# Designing a minibinder against a UspA domain-containing protein

The binder covered a long, largely nonpolar loop of the target, a gammaproteobacterial UspA domain-containing protein, together with one face of the adjoining helix. The structures and binding outcomes described here were all predicted, and none was measured.

Target sequence: MFKNVLLAIDLNHKNQHQAAIDAAKQHAEMGSQLYVVSVIPLIETEGFVSSFLPQGYDKALIEKGQNVLREFTQTHLSGVDNIKHLVTHGKVYERIVEMAEQLSIDLIITTANNPVDPKHPNNFGPNVARISRNAGCSVLIIR

Starting binder, 63 residues: MKKLIKRAILENQEDEDGKPRDYLVEIYEDEDGKLIAKVKDLSGLPPSNPAKLRFLIYIIFFQ

The two are predicted to dock like this:
Amino acid sequence: MFKNVLLAIDLNHKNQHQAAIDAAKQHAEMGSQLYVVSVIPLIETEGFVSSFLPQGYDKALIEKGQNVLREFTQTHLSGVDNIKHLVTHGKVYERIVEMAEQLSIDLIITTANNPVDPKHPNNFGPNVARISRNAGCSVLIIR
Amino acid sequence: MKKLIKRAILENQEDEDGKPRDYLVEIYEDEDGKLIAKVKDLSGLPPSNPAKLRFLIYIIFFQ
């Protein structure tokens, strides 16, 4: 049913993705091409440095992120063949939506973050909400 | 409200002028998921290569 599946992984919260990983495994077992994607978020710096890195440093950061992501999938997606690993740097929801368009993704699988506002405990985190509003494909949000 | 997620001391960071610097780096996450780094200069020398310092902040984030 879904040909190209994007699994979004937050490498700063590696232990929160198990149900999303299980869903991605099921789609890969049915023949879907699995893309495991992580976005290195922007870190705003108070004081004297900007949020963006020069191209040489950005490339080094992406390479480090790719190594971390490959180790993650070796641990959690063992036995799944033909995984594409993608790491980029930027605004999380924008990069996910852009990649989904560029790769003709049919399904985005993402984990709802814990609520930041305790007054609304069932609310999505801001990136999950923005992906859901802006994606041109199906989105599976794991609670 | 913001939450501290990483704290590290970077010691003996040589900059382009060859003088070592020590930094206290703290990375916070706010309610919107935005990451903010606070850097305190422990050596009294302003950085001469801000791009390298910013790269090291990201390295701390991955640890």

The binder's fourth strand paired with the backbone of target E44 and E46, while its helix lay across the target surface from I40 to G65. Each design was built on, and compared with, the best one so far, called the incumbent. All substitutions were in the binder, and target residues are identified as such.

## E29N, L35R, A37P and F55W

E29 had no steady contact. L35 and A37 formed the strand pairing, with L35 also resting on target P41 and I43, and F55 lay against target Y57, A60 and L61. Introduced together, these substitutions were a large setback for predicted binding, and no reliable pose emerged. Proline lacks the backbone NH used in strand pairing, which made A37P a suspect, although any of the four could have contributed.

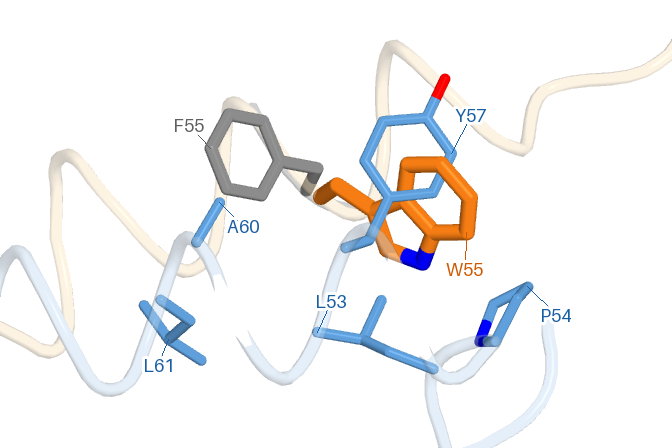
F55W overlaid on the incumbent's pose near target Y57, A60 and L61, with the old side chain gray, the new one orange and target residues blue. Dashes in these pictures mark polar contacts in a single prediction; the text follows the consensus of the predictions, so the two can differ.

## E31K

E31, in a loop, grazed target V116. With E31K installed, the model gave a roughly equivalent binder, and the incumbent stayed. The lysine found no steady partner, suggesting that the sign of the charge mattered little here.

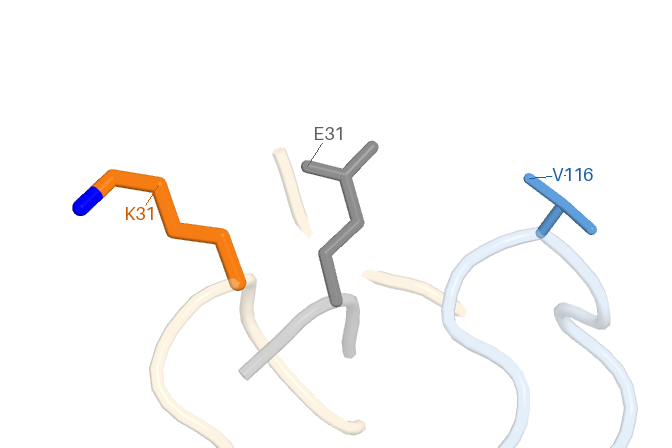
E31K beside target V116.

## I5V

I5, in the first strand, only brushed target N12. There was reason to expect that I5V made binding neither stronger nor weaker, and it was not kept. Valine made the same marginal contact, so the missing methyl group was probably dispensable.

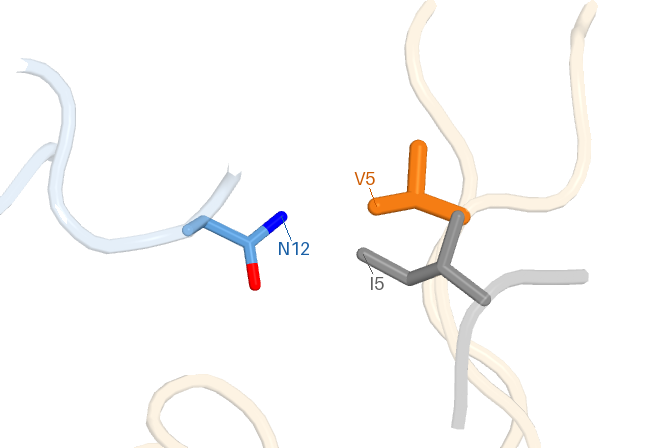
I5V beside target N12.

## D32S and F62K

D32 lightly touched target P126, whereas F62, near the end of the binder's helix, sat against target I40, L61, K64 and G65. The model suggested that the pair left affinity far lower than before. The binder could not be placed with confidence, plausibly because a charge had entered a mostly nonpolar patch, though D32S was not tested separately.

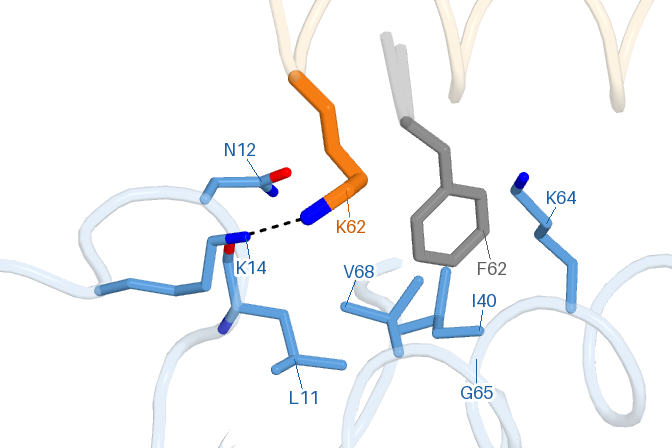
F62K near target I40, K64, G65 and V68.

## F62N

The same phenylalanine, on the patch around target I40 and L61, was next replaced alone. With F62N, the binder ended up binding far worse in the prediction, again without a credible pose. A short, polar amide presumably could not replace the ring's nonpolar surface.

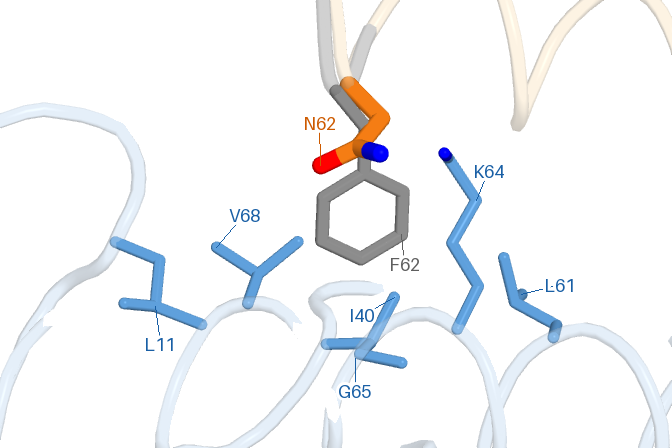
F62N overlaid on the incumbent's pose near target I40, L61, K64 and G65.

## P50E

P50, early in the binder's helix, made only glancing contact with target F48. Introduced into this binder, P50E was an improvement for predicted binding, and the design became the incumbent. Glutamate lay against target F48 and hydrogen-bonded to the backbone of target V49, while binder A37 and I57 gained contact with target T45. A flexible side chain with a hydrogen-bond acceptor seemed to suit this exposed backbone.

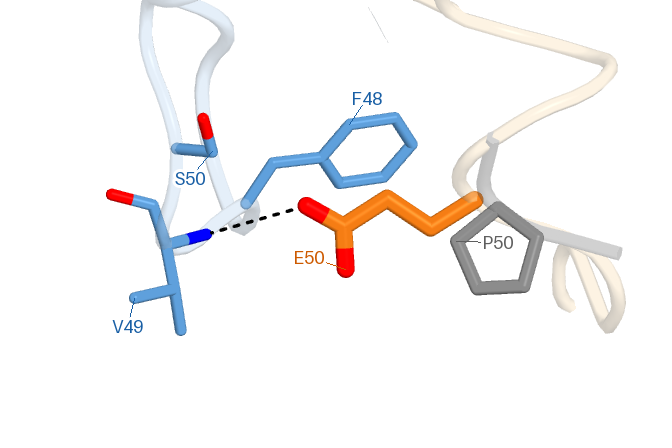
P50E beside target F48, V49 and S50.

## A37R and Y58M

A37 paired with target E44 and E46. Y58 nestled among target I40, I43, L53, P54 and L61 and hydrogen-bonded to the surrounding backbone. With both substitutions installed, the model gave a far inferior binder with no dependable pose. Methionine may have filled the ring's pocket poorly, or arginine may have crowded the paired strands.

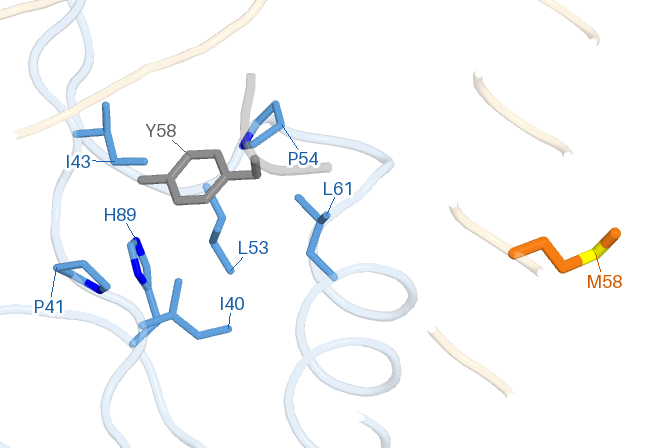
Y58M overlaid on the incumbent's pose among target I40, I43, L53 and L61.

## F55M

F55 rested on target Y57 and L61. There was reason to expect that F55M made binding weaker, so it was set aside. Methionine kept the contact with target Y57 but lost target L61, and binder R54 lost a hydrogen bond to the backbone of target F52. The broad ring apparently bridged the two residues better than a thin chain could.

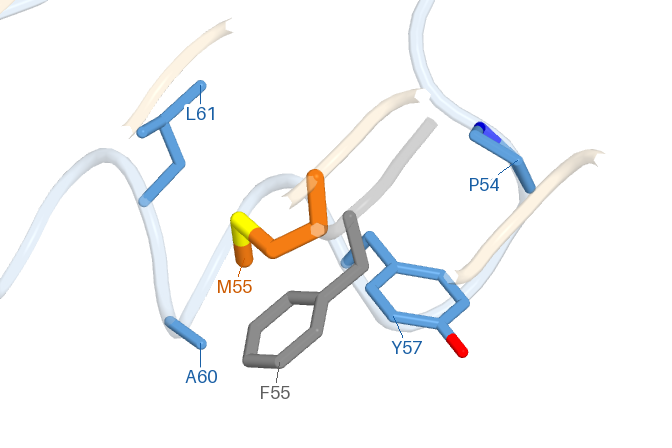
F55M near target Y57 and L61.

## A51E and F62L

In the incumbent, A51 touched target Y57, and F62 touched target I40, K64 and G65. The model suggested that these substitutions left affinity higher than before, and both were carried forward. E51 added contact with target P54 and a hydrogen bond to the backbone of target G56. L62 kept the ring's partners and also reached target L61. Either could explain the gain, but position 62 evidently did not need to be aromatic.

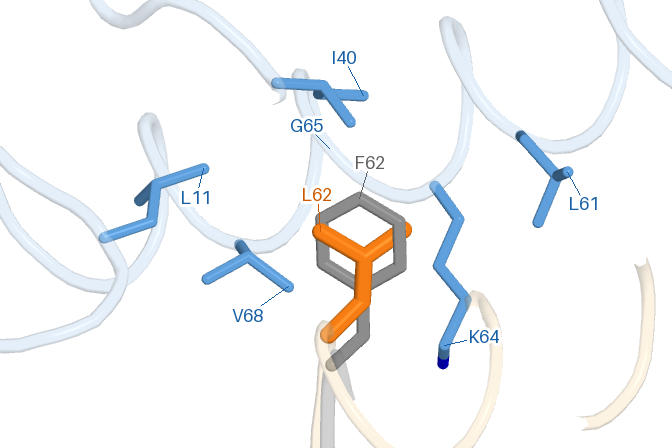
F62L among target I40, L61, K64 and G65.

## E31F, I36T and Y58F

E31 had no steady partner, I36 skimmed target I43 and E44, and Y58 occupied its pocket, hydrogen-bonding to the backbone of target P41, I43 and S51. With these three substitutions, the binder ended up binding better in the prediction and became the incumbent. F31 settled on target V116 and T36 on target E44. F58 gave up the hydrogen bonds but kept all the packing, which implied that the ring mattered more than the hydroxyl. The gain could not be assigned to one substitution.

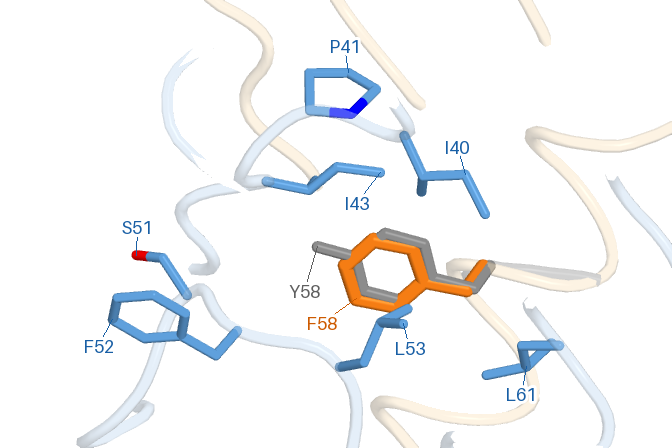
Y58F among target I40, I43, F52, L53 and L61.

## I9T, L10A, E14K and L56I

I9, L10 and E14 lay in the first two strands and L56 in the helix, none in steady contact with the target. Introduced together, the substitutions were an improvement for predicted binding, and all were retained. The new residues also stayed clear of the target, although binder E50 now packed against target V49. The contacts offered little explanation for the result.

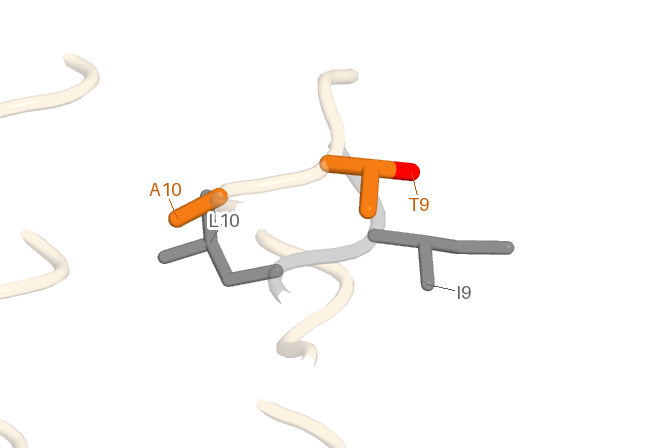
I9T and L10A, with no target residue close enough to be drawn.

## I57S and L62R

I57 lay against target I43 and T45, and L62 covered the patch around target I40 and L61. With I57S and L62R installed, the model gave a much inferior binder and no trustworthy pose. Both exchanged a nonpolar contact for a polar group. The result matched those for lysine and asparagine at position 62, though serine may have shared the blame.

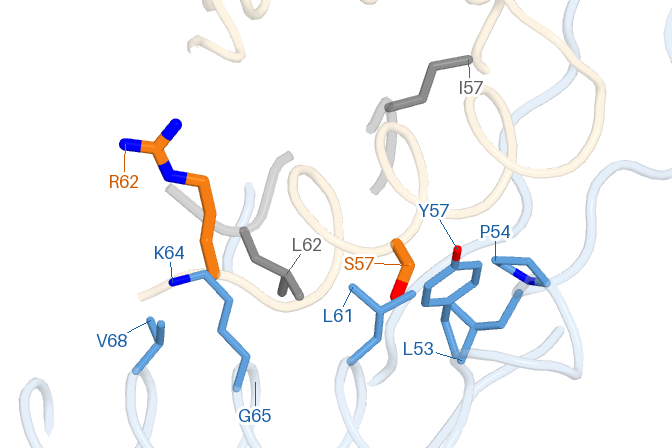
L62R and I57S overlaid on the incumbent's pose near target Y57, L61, K64 and G65.

## F31E, E51S and L62F

F31 touched target V116 and D117, E51 engaged target P54, G56 and Y57, and L62 met target I40, L61, K64 and G65. There was reason to expect that these substitutions made binding much weaker. E31 only grazed target V116, S51 kept only target Y57, and F62 held only target I40 and G65. Contacts thinned at all three sites, so the loss may have been cumulative.

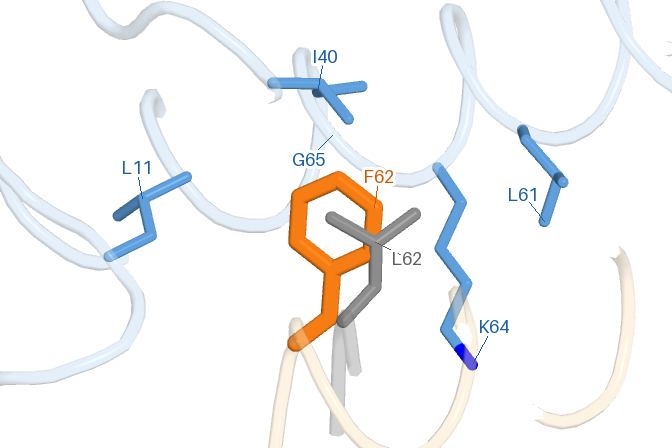
L62F near target I40, L61, K64 and G65.

## E50V and L62W

E50 lay on target F48 and V49 and hydrogen-bonded to the backbone of target V49 and S50, while L62 occupied its usual patch. The model suggested that the pair left affinity far lower than before. Valine kept only the contact with target F48, whereas tryptophan retained all of leucine's partners. The lost hydrogen bonds were a likely cause, but the bulky indole may also have shifted the helix.

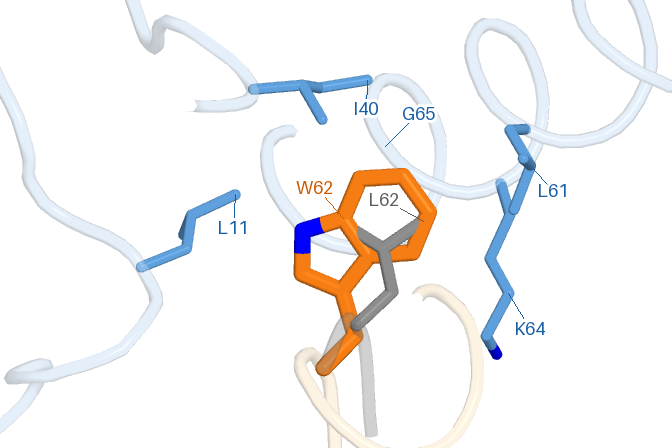
L62W near target I40, L61, K64 and G65.

## D30E and L53A

D30 had no steady contact, and binder L53 rested on target F48. With D30E and L53A, the binder ended up binding far worse in the prediction, with no convincing pose. Removing nonpolar cover from target F48 seemed the likelier cause, although the two substitutions were not separated.

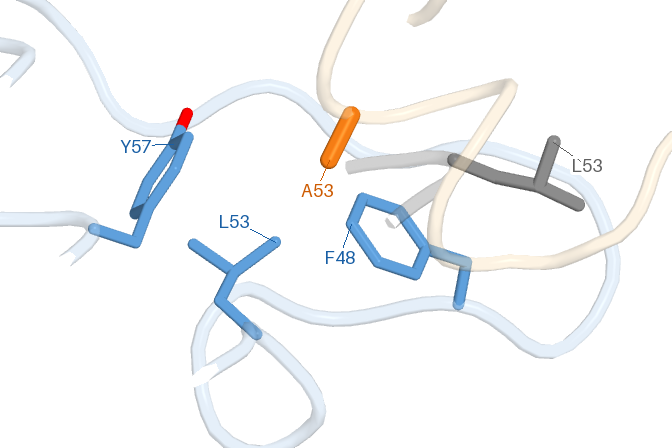
Binder L53A near target F48, L53 and Y57.

## E50Q

E50, with its hydrogen bonds to the backbone of target V49 and S50, was then changed alone. Introduced into this binder, E50Q was a setback for predicted binding, and the incumbent stayed. Glutamine still touched target F48 but bonded instead to the backbone of target G47. Because the two side chains are similar in size, the carboxylate probably mattered, with both oxygens able to accept hydrogen bonds from backbone NH groups.

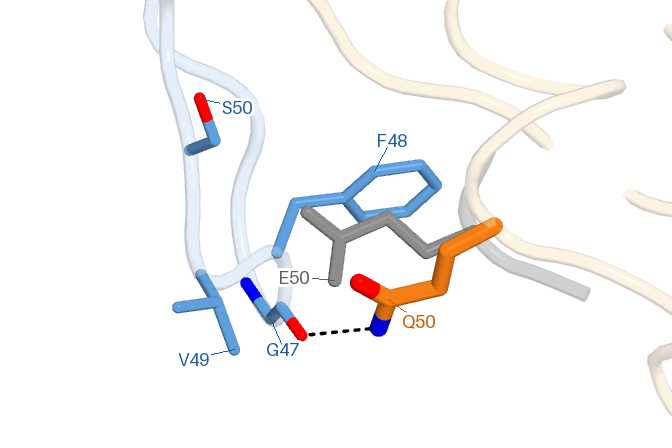
E50Q beside target G47, F48, V49 and S50.

## The best design

The best design carried I9T, L10A, E14K, E31F, I36T, P50E, A51E, L56I, Y58F and F62L. It had a confidently modelled interface and was predicted to bind far better than the starting binder.

Final sequence: MKKLIKRATAENQKDEDGKPRDYLVEIYEDFDGKLTAKVKDLSGLPPSNEEKLRFIIFIIFLQ

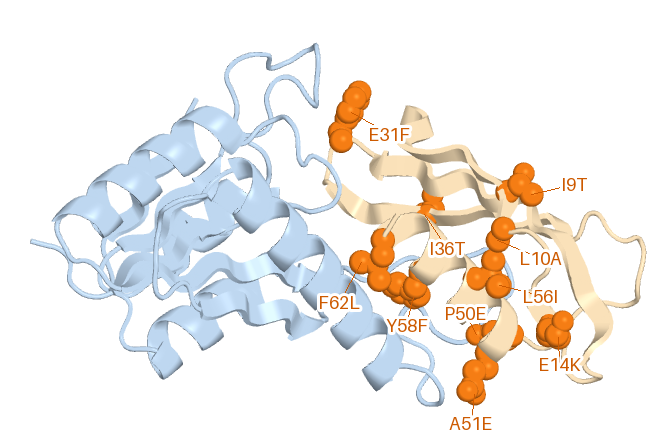
The final complex, with the target pale blue, the binder pale orange and side chains that differ from the start shown as orange spheres.

## What this target wants from a binder

The predictions favored a helix with a nonpolar face, beside a strand that paired with target E44 through binder L35 and A37. On the helix, they favored phenylalanine at 58 in the pocket around target I40, I43 and L53, phenylalanine at 55 across target Y57 and L61, and leucine at 62 near target I40 and L61. Binder L53, I57 and F61 completed the nonpolar face.

At the edge, the predictions favored glutamate at 50, facing the backbone of target V49 and S50. Glutamate at 51 and phenylalanine at 31 added useful-looking contacts, though neither was tested alone.

The clearest things to avoid were a polar residue at 62, methionine at 55, and loss of the carboxylate at 50. Combined substitutions also cautioned against disturbing the paired strand, removing the ring at 58, shrinking 53 or 57, and placing a charge or a bulky ring at 62.